# Substitutions in a minibinder against a tRNA methyltransferase

The target was tRNA (guanine(46)-N(7))-methyltransferase from the Bacteroidota/Chlorobiota group.

Target sequence: MLDYRKYPIPRIRHHTSPQLYLPVAQHRTIPEWYPPLIDQAPWESWFANGRPADVLDIGCGRGGFLLQHALHRPGQNVLGIEVRHTLVNWINNVIAGEEIPNARAAWYSVVNGLGFIPDASIDHAFYLFPDPWPKKRHYKRRAFSPEFLAEVWRVLRPGGRLYLATDRPDVDEFQRHVLGSMPGVVIRDVVVESDWPFPFVTDQQDFCHRKDIPYVRYMASLDPTS

Starting minibinder, 82 residues: SREAIEAQIEEGLEWLAEVTKDEPEYNEILVAMYRVRAGIYAGRVTQEALDRAEEVLRRHPELRPIREPLMEEGRRRLREQQ

Co-folded model of the target and the binder:
Amino acid sequence: MLDYRKYPIPRIRHHTSPQLYLPVAQHRTIPEWYPPLIDQAPWESWFANGRPADVLDIGCGRGGFLLQHALHRPGQNVLGIEVRHTLVNWINNVIAGEEIPNARAAWYSVVNGLGFIPDASIDHAFYLFPDPWPKKRHYKRRAFSPEFLAEVWRVLRPGGRLYLATDRPDVDEFQRHVLGSMPGVVIRDVVVESDWPFPFVTDQQDFCHRKDIPYVRYMASLDPTS
Amino acid sequence: SREAIEAQIEEGLEWLAEVTKDEPEYNEILVAMYRVRAGIYAGRVTQEALDRAEEVLRRHPELRPIREPLMEEGRRRLREQQ
Repeated sequence: MLDYRKYPIPRIRHHTSPQLYLPVAQHRTIPEWYPPLIDQAPWESWFANGRPADVLDIGCGRGGFLLQHALHRPGQNVLGIEVRHTLVNWINNVIAGEEIPNARAAWYSVVNGLGFIPDASIDHAFYLFPDPWPKKRHYKRRAFSPEFLAEVWRVLRPGGRLYLATDRPDVDEFQRHVLGSMPGVVIRDVVVESDWPFPFVTDQQDFCHRKDIPYVRYMASLDPTS
Repeated sequence: SREAIEAQIEEGLEWLAEVTKDEPEYNEILVAMYRVRAGIYAGRVTQEALDRAEEVLRRHPELRPIREPLMEEGRRRLREQQ
């Protein structure tokens, strides 16, 4: 367990700006607080072994899951993606201070694709407890889209999975709608704890346990015979 | 609280209507499924929500394999509530 007393936790907003879910190509002007594009990932700068990521934690938040996974699986490079720059900086300060060689957080918005991730390079992709819906008039601006999933399927190794969790029934239903619209997608629900092979928890999972809030976990993959 | 749960449910309905407004038949499906799913989360599944979802699935049999686990869970939860 990491001792976070050495790393003051930043003040975090409940939601993010809807503009963070609009691709660069659709912006009139790009705000200073918008994550930069990544053309070529500096793998040698990000990971001690200089190799690309093996695990992708999309929307890593405060990095609790990302950091636990990296410490538990030292043979895998774990890349967290987060749109909130303050969180990314904090996570990377923890990584540097604890000298964790296989973890990195990137300030990036996945609505711009995953082009810097090599084909068939990811063992596990995580999309856990995505942020609540933006304001009503911005509901259309969602990262979870067929285009996003096409990129996820491209980067996953054969047999790799997308792992999902949410405590919101609207998110649950929408994600299954998008997944179900894609030919060959197979969804498997977590029914018993052993269906979920990761013994680490997110901050939201801990919160749900403390408040007795139900949540679901499930996995999605492409059926290789489709 | 009950008021917070109802507000969350209504907010989700508005969101689903917006994201599927260019697919009105799919909106009907999503709303019916969402009412069952929201009931499961809230511990307040109703027979009305299940009947509506079942009617929609009969008209869209291609979606039943993905949605049948939801219906089974909804029916089980309703029995437990009674």

The site lay along a target helix running from Pro169 to Ser181, which mixed charged side chains with the rings of Pro169, Phe174 and His177. Beside it were Asp167 and Arg168, and a loop rich in lysine and arginine between Pro132 and Arg142. All structures and binding effects described here were computed, not measured. Each mutant was made from and compared with the best design so far, called the reference.

## 1. E14I+W15D

E14I+W15D was examined in helix 1 of the binder, and predicted binding to the target was diminished. Neither the starting design nor the mutant could be placed reliably on the target, so contacts could not explain the result. The pair made an acidic position nonpolar and exchanged a large aromatic ring for a short acid. The starting design remained the reference.

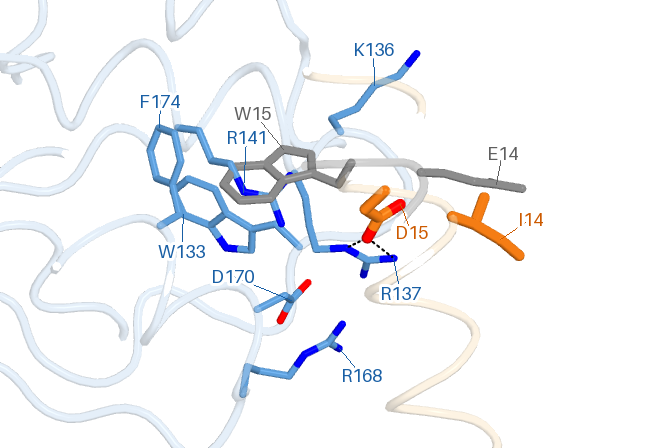
W15D and E14I are shown with target residues including Arg137, Asp170 and Phe174, with old side chains in gray, new ones in orange and the target's in blue. These views use one predicted model apiece and draw its polar contacts as dashes; the text follows the consensus of the predictions, so the two can differ.

## 2. K21A+P69E

The effect of K21A+P69E was to strengthen predicted binding. Unlike the reference, this mutant took up a defined position on the target. Ala21, in a binder loop, grazed target Arg141, while Glu69 in helix 4 lay near the similarly charged target Asp189.

Removing a lysine beside the target's basic loop may have eased repulsion, whereas Glu69 showed no favorable contact. Neither substitution was tested alone, and both were carried forward.

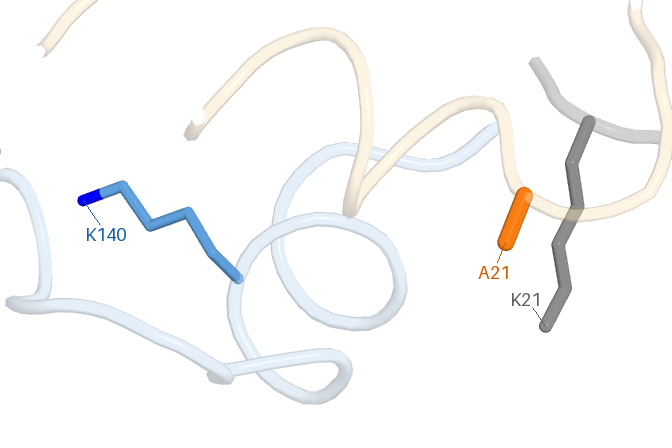
K21A is shown with target Lys140.

## 3. L16F+Y26L

The L16F+Y26L mutant was predicted to engage the target far more strongly. In helix 1, Leu16 had only brushed target Asp170 and Phe174, whereas Phe16 packed against both and against Glu173. In helix 2, Leu26 kept the packing of Tyr26 on target His177 but gave up its hydrogen bond. Binder Arg67 also lost a hydrogen bond to that histidine.

The larger ring plausibly filled space along the target helix, and nonpolar contact appeared sufficient at position 26. The gain could not be divided between the substitutions, and both entered the reference.

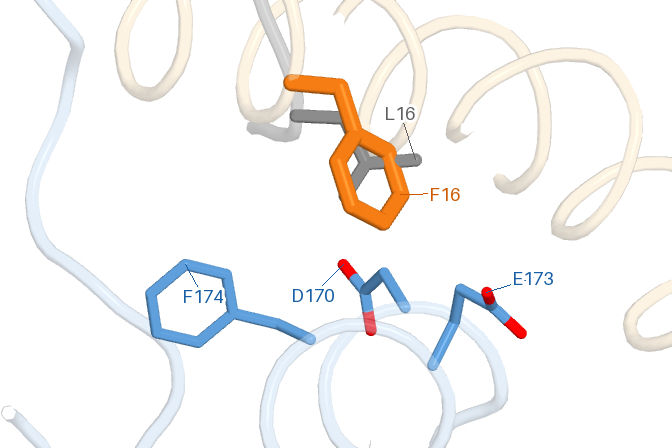
L16F is shown with target Asp170, Glu173 and Phe174.

## 4. L26H+R37H

The L26H+R37H substitutions, both in helix 2, greatly reduced predicted affinity. Binder Arg37 had formed salt bridges with target Asp172 and Glu173 and packed against them and Pro169, despite the nearby positive charge of Arg176. His37 offered only packing on Asp172 and a hydrogen bond to Glu173. His26 stayed against target His177 and added a hydrogen bond to it.

Binder Ala38 lost contact with target Pro169, and Tyr41 with Asp167 and Arg168. New packing by binder Leu30, Leu63 and Ile66 did not compensate. Loss of the salt bridges was a likely contributor, and the pair was not kept.

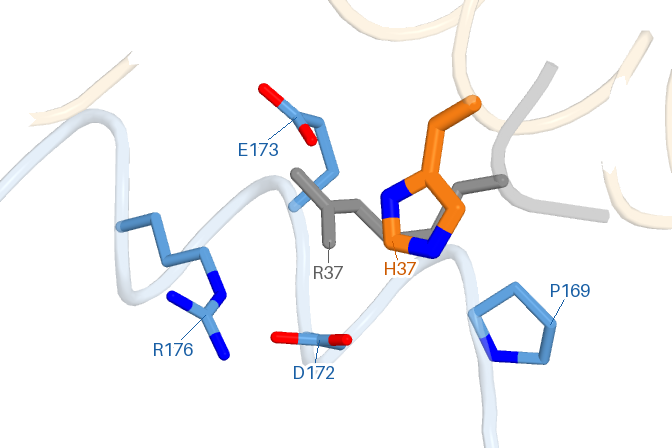
R37H is shown with target Pro169, Asp172, Glu173 and Arg176.

## 5. R37Y

When R37Y was examined alone, computed binding was sharply diminished. The salt bridges to target Asp172 and Glu173 were gone, and the binder no longer had a well-defined placement. Tyrosine can donate a hydrogen bond, but its rigid, neutral ring was probably a poor match for adjacent carboxylates. The reference retained Arg37.

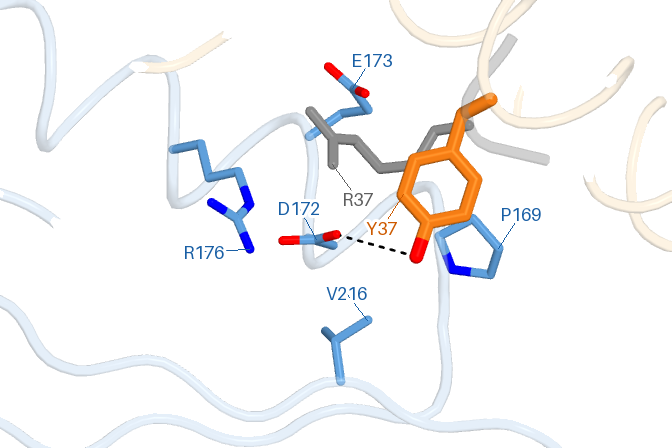
R37Y is shown with target Pro169, Asp172, Glu173, Arg176 and Val216.

## 6. R37A

What R37A did to predicted binding was weaken it severely. A methyl group could replace neither the charge that arginine presented to target Asp172 and Glu173 nor its reach toward Pro169, and no reliable complex emerged. Because a small residue also fared poorly, crowding alone was unlikely to explain the losses at this position. The substitution was dropped.

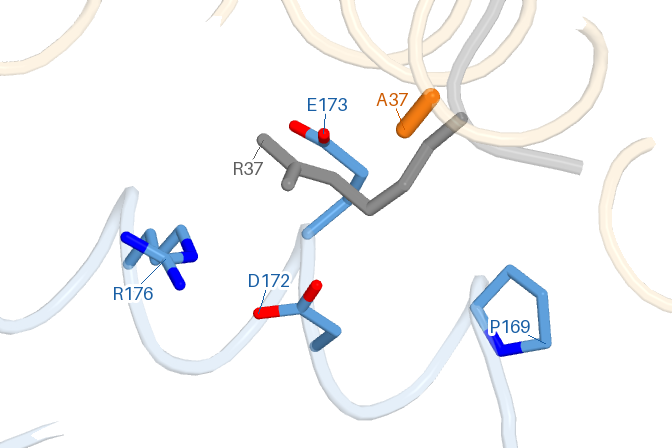
R37A is shown with target Pro169, Asp172, Glu173 and Arg176.

## 7. R37K+A38V

The R37K+A38V mutant's modelled engagement with the target faded markedly. Lys37 preserved the salt bridges to target Asp172 and Glu173 but no longer touched Pro169, while Val38 rested on that proline as alanine had. Binder Tyr41 lost its packing on target Asp167 and Arg168, and binder Phe16 parted from Phe174.

Positive charge at position 37 was therefore not enough in this mutant. The broad guanidinium group of arginine may have been needed, or the branched valine may have displaced helix 2. Neither substitution was kept.

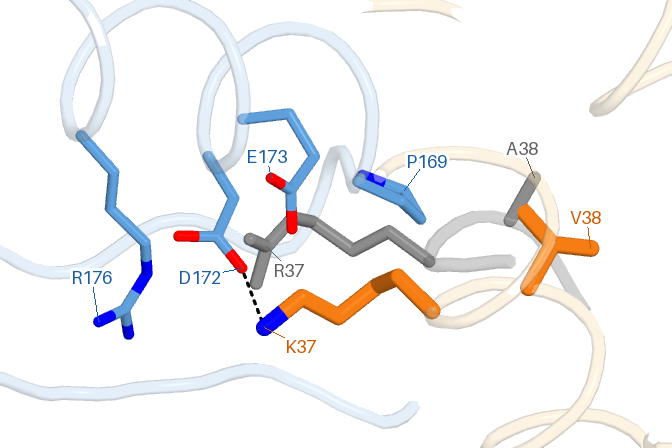
R37K and A38V are shown with target Pro169, Asp172, Glu173 and Arg176.

## 8. M33Q+R37Q

The M33Q+R37Q substitutions caused a large drop in predicted affinity. In the reference, Met33 lay against target Glu173, one turn of helix 2 from the salt bridges of Arg37. The mutant's position on the target was uncertain. Neutral glutamine cannot form an ion pair, which fitted the earlier losses at position 37 and left the effect of M33Q unresolved. The reference was unchanged.

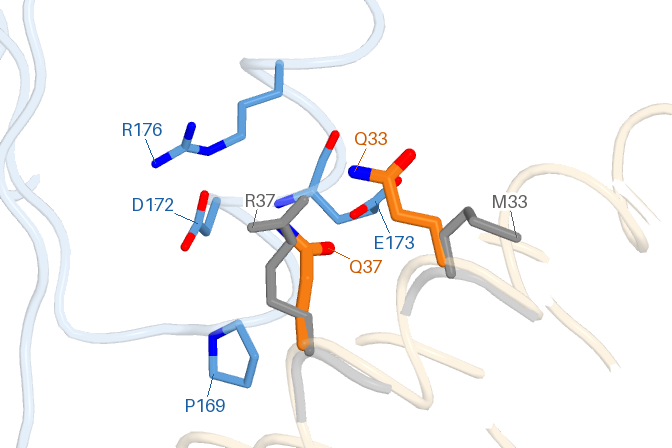
R37Q and M33Q are laid onto the reference's pose, with target Pro169, Asp172, Glu173 and Arg176.

## 9. R37F

With R37F, predicted binding was greatly diminished. Phenylalanine offered neither a charge nor a hydrogen bond donor to target Asp172 and Glu173, the partners of Arg37, and no dependable binding mode was found. As with tyrosine, aromatic bulk apparently could not stand in for arginine, which was retained.

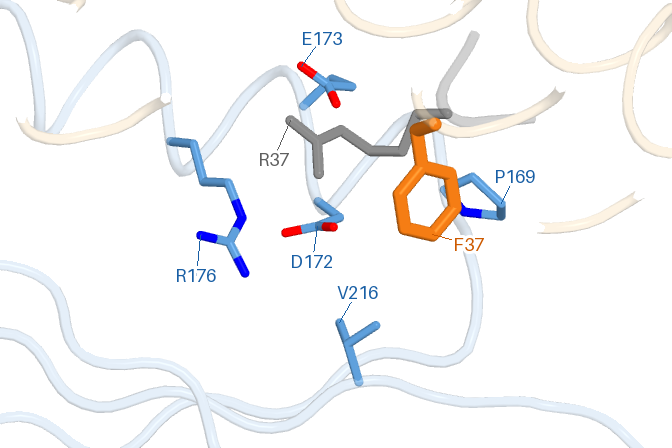
R37F is shown with target Pro169, Asp172, Glu173, Arg176 and Val216.

## 10. G12K+L70A

G12K+L70A left computed binding about as it was. In helix 1, Lys12 packed against target Asp170, which glycine had scarcely reached, but brought its charge close to target Arg168. In helix 4, Ala70 gave up the marginal contact of leucine with target Glu173.

Binder Glu69 gained a salt bridge to target Arg176 while approaching the like charge of Asp172, and binder Leu30 met Glu173. Packing was lost between binder Phe16 and target Phe174, and between Arg37 and Pro169. These changes may have offset one another, and the pair was not adopted.

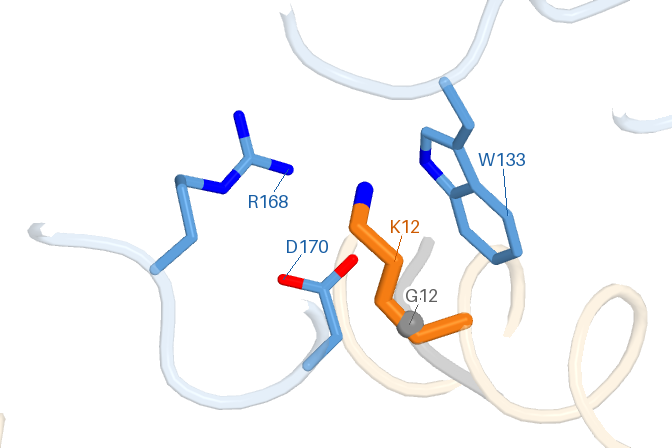
G12K is shown with target Trp133, Arg168 and Asp170.

## 11. Y34F

The Y34F mutant's engagement with the target was predicted to intensify. Both rings at this helix 2 position lay against target Pro169 and Asp170, so the contacts did not account for the gain. One possibility was that the tyrosine hydroxyl had been partly shielded from water without finding a hydrogen bond partner. Phe34 was carried forward.

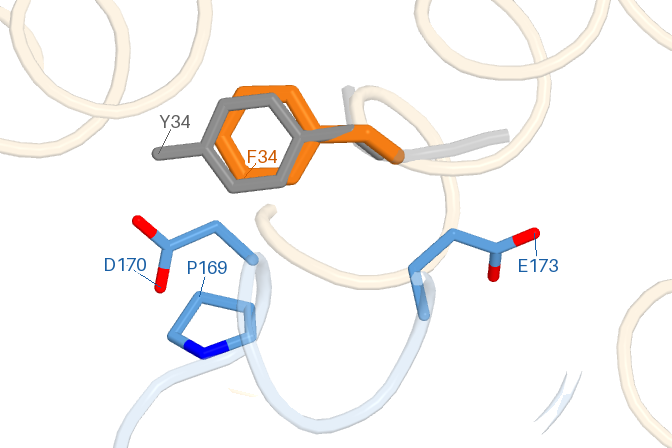
Y34F is shown with target Pro169, Asp170 and Glu173.

## 12. W15E+R37E

The W15E+R37E substitutions steeply reduced expected affinity. Trp15 in helix 1 had packed against target Arg142, Asp170 and Phe174, while Arg37 had paired with Asp172 and Glu173. The mutant had no settled placement. Both glutamates would have faced acidic target residues, so repulsion probably compounded the loss of packing and salt bridges. The cost of W15E alone was unknown, and the pair was discarded.

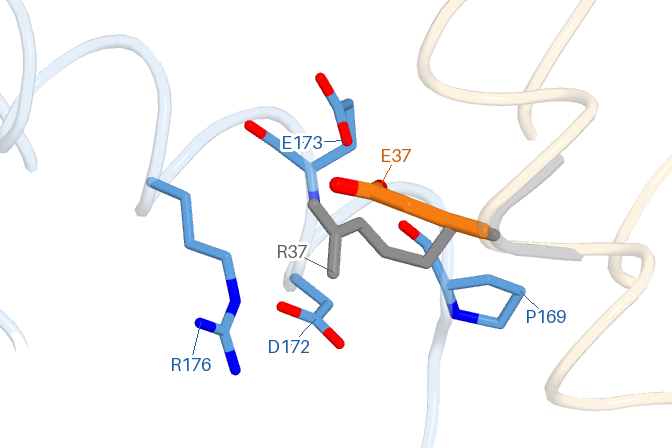
R37E is laid onto the reference's pose, with target Pro169, Asp172, Glu173 and Arg176.

## 13. A38S

When A38S was examined, predicted binding was essentially unaffected. Ser38 in helix 2 sat against target Pro169 as alanine had, and binder Glu18 gained a backbone hydrogen bond with target Arg142. The position seemed to tolerate a small polar side chain without benefiting from it. The reference kept Ala38.

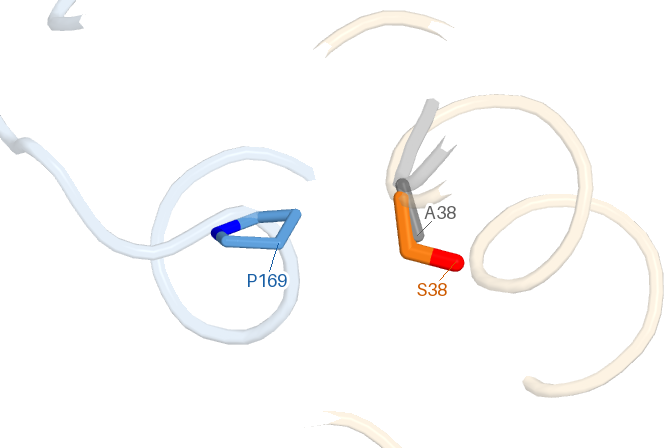
A38S is shown with target Pro169.

## 14. F34M+R37N

The effect of F34M+R37N was to weaken modelled binding greatly. Met34 kept contact with target Asp170 but exchanged Pro169 for Glu173. Asn37 formed hydrogen bonds to target Asp172 and the backbone of Pro169 in place of the salt bridges and packing of arginine. Binder Gln8 shifted from target Pro169 to Arg168, and binder Phe16 lost contact with Glu173.

Neutral hydrogen bonds apparently did not make up for the lost ion pairs and the reduced packing around Pro169. Neither substitution was retained.

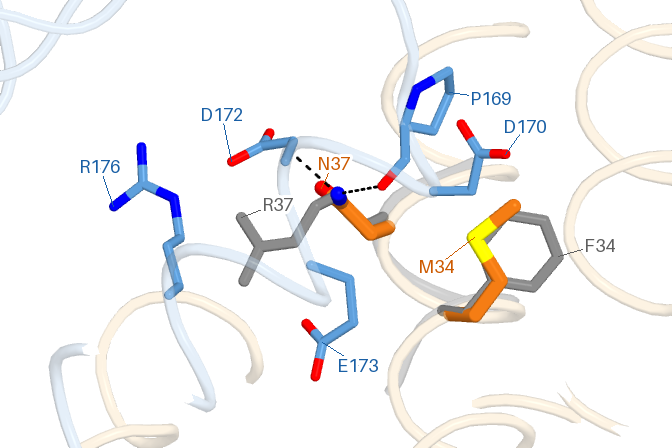
R37N and F34M are shown with target Pro169, Asp170, Asp172, Glu173 and Arg176.

## 15. E18Y+R67K

The E18Y+R67K mutant was predicted to engage the target more strongly. In helix 1, Glu18 had made only glancing contact with target Arg137, whereas Tyr18 packed against Lys136. In helix 4, Lys67 kept the salt bridge of arginine to target Glu173 and added a hydrogen bond to His177. Binder Phe16 no longer touched Glu173.

An aromatic ring can lie along the aliphatic stem of a lysine, so either the new packing or the new hydrogen bond may have helped. Both substitutions entered the reference.

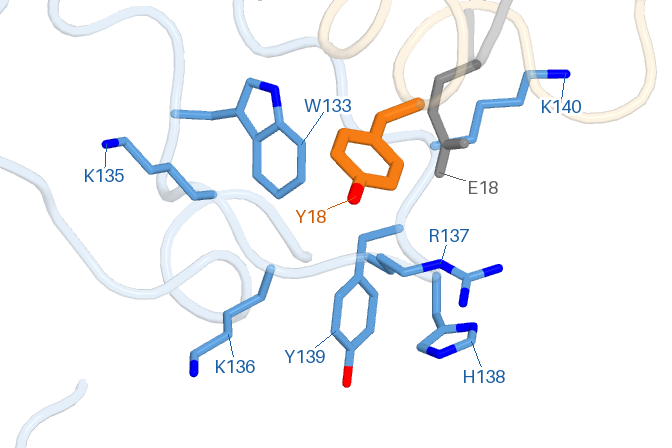
E18Y is shown with target Trp133 and Lys135 through Lys140.

## 16. T20D

The T20D substitution greatly reduced predicted affinity. Thr20, near the end of helix 1, had only skimmed target Arg142, yet the mutant could not be positioned with confidence. That light contact did not explain the loss, particularly as an acid might have been expected to suit arginine. Aspartate may instead have destabilized the helix or its packing within the binder. Thr20 was retained.

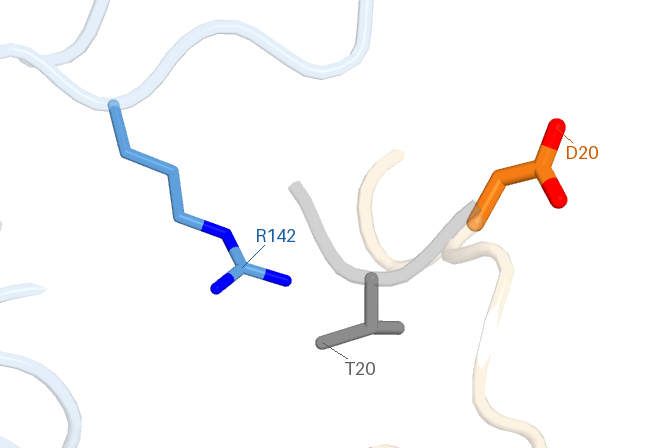
T20D is laid onto the reference's pose, with target Arg142.

## Final design and target preferences

The best design was mutant 15, which carried L16F+E18Y+K21A+Y26L+Y34F+R67K+P69E. It had a confidently modelled interface and far stronger predicted binding than the starting design.

Final sequence: SREAIEAQIEEGLEWFAYVTADEPELNEILVAMFRVRAGIYAGRVTQEALDRAEEVLRRHPELRPIKEELMEEGRRRLREQQ

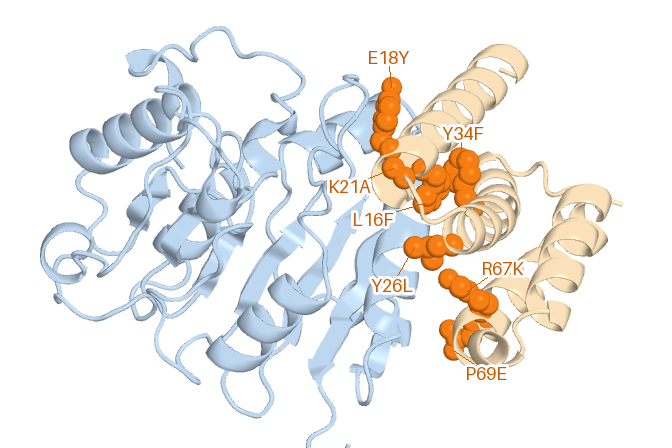
The whole final complex is shown with the target in pale blue, the binder in pale orange and the side chains that differ from the start as orange spheres.

The predictions most clearly favored arginine at binder position 37, where it paired with target Asp172 and Glu173 and packed against Pro169. Around that proline, they favored phenylalanine over tyrosine at position 34 and accepted alanine or serine at 38. Binder Tyr41, never varied, covered the adjoining target surface, including Asp167, Arg168, Pro214 and Val216.

Along the target helix, the favored design placed aromatic Trp15 and Phe16 against Asp170 and Phe174, nonpolar Leu26 and Leu30 against His177, and Met33 and basic Lys67 against Glu173. Binder Tyr18 rested on target Lys136, and the unvaried Glu11 and Glu23 formed salt bridges with target Arg168 and Arg142, respectively. Support for the residues at positions 16, 18, 21, 26, 67 and 69 came only from paired substitutions.

The predictions disfavored aspartate at position 20, both pairs that put an acid in place of Trp15, and every mutant lacking Arg37, including one that kept its charge. Overall, they favored a binder that met the acidic side of the target helix with arginine and surrounded it with close aromatic and aliphatic packing.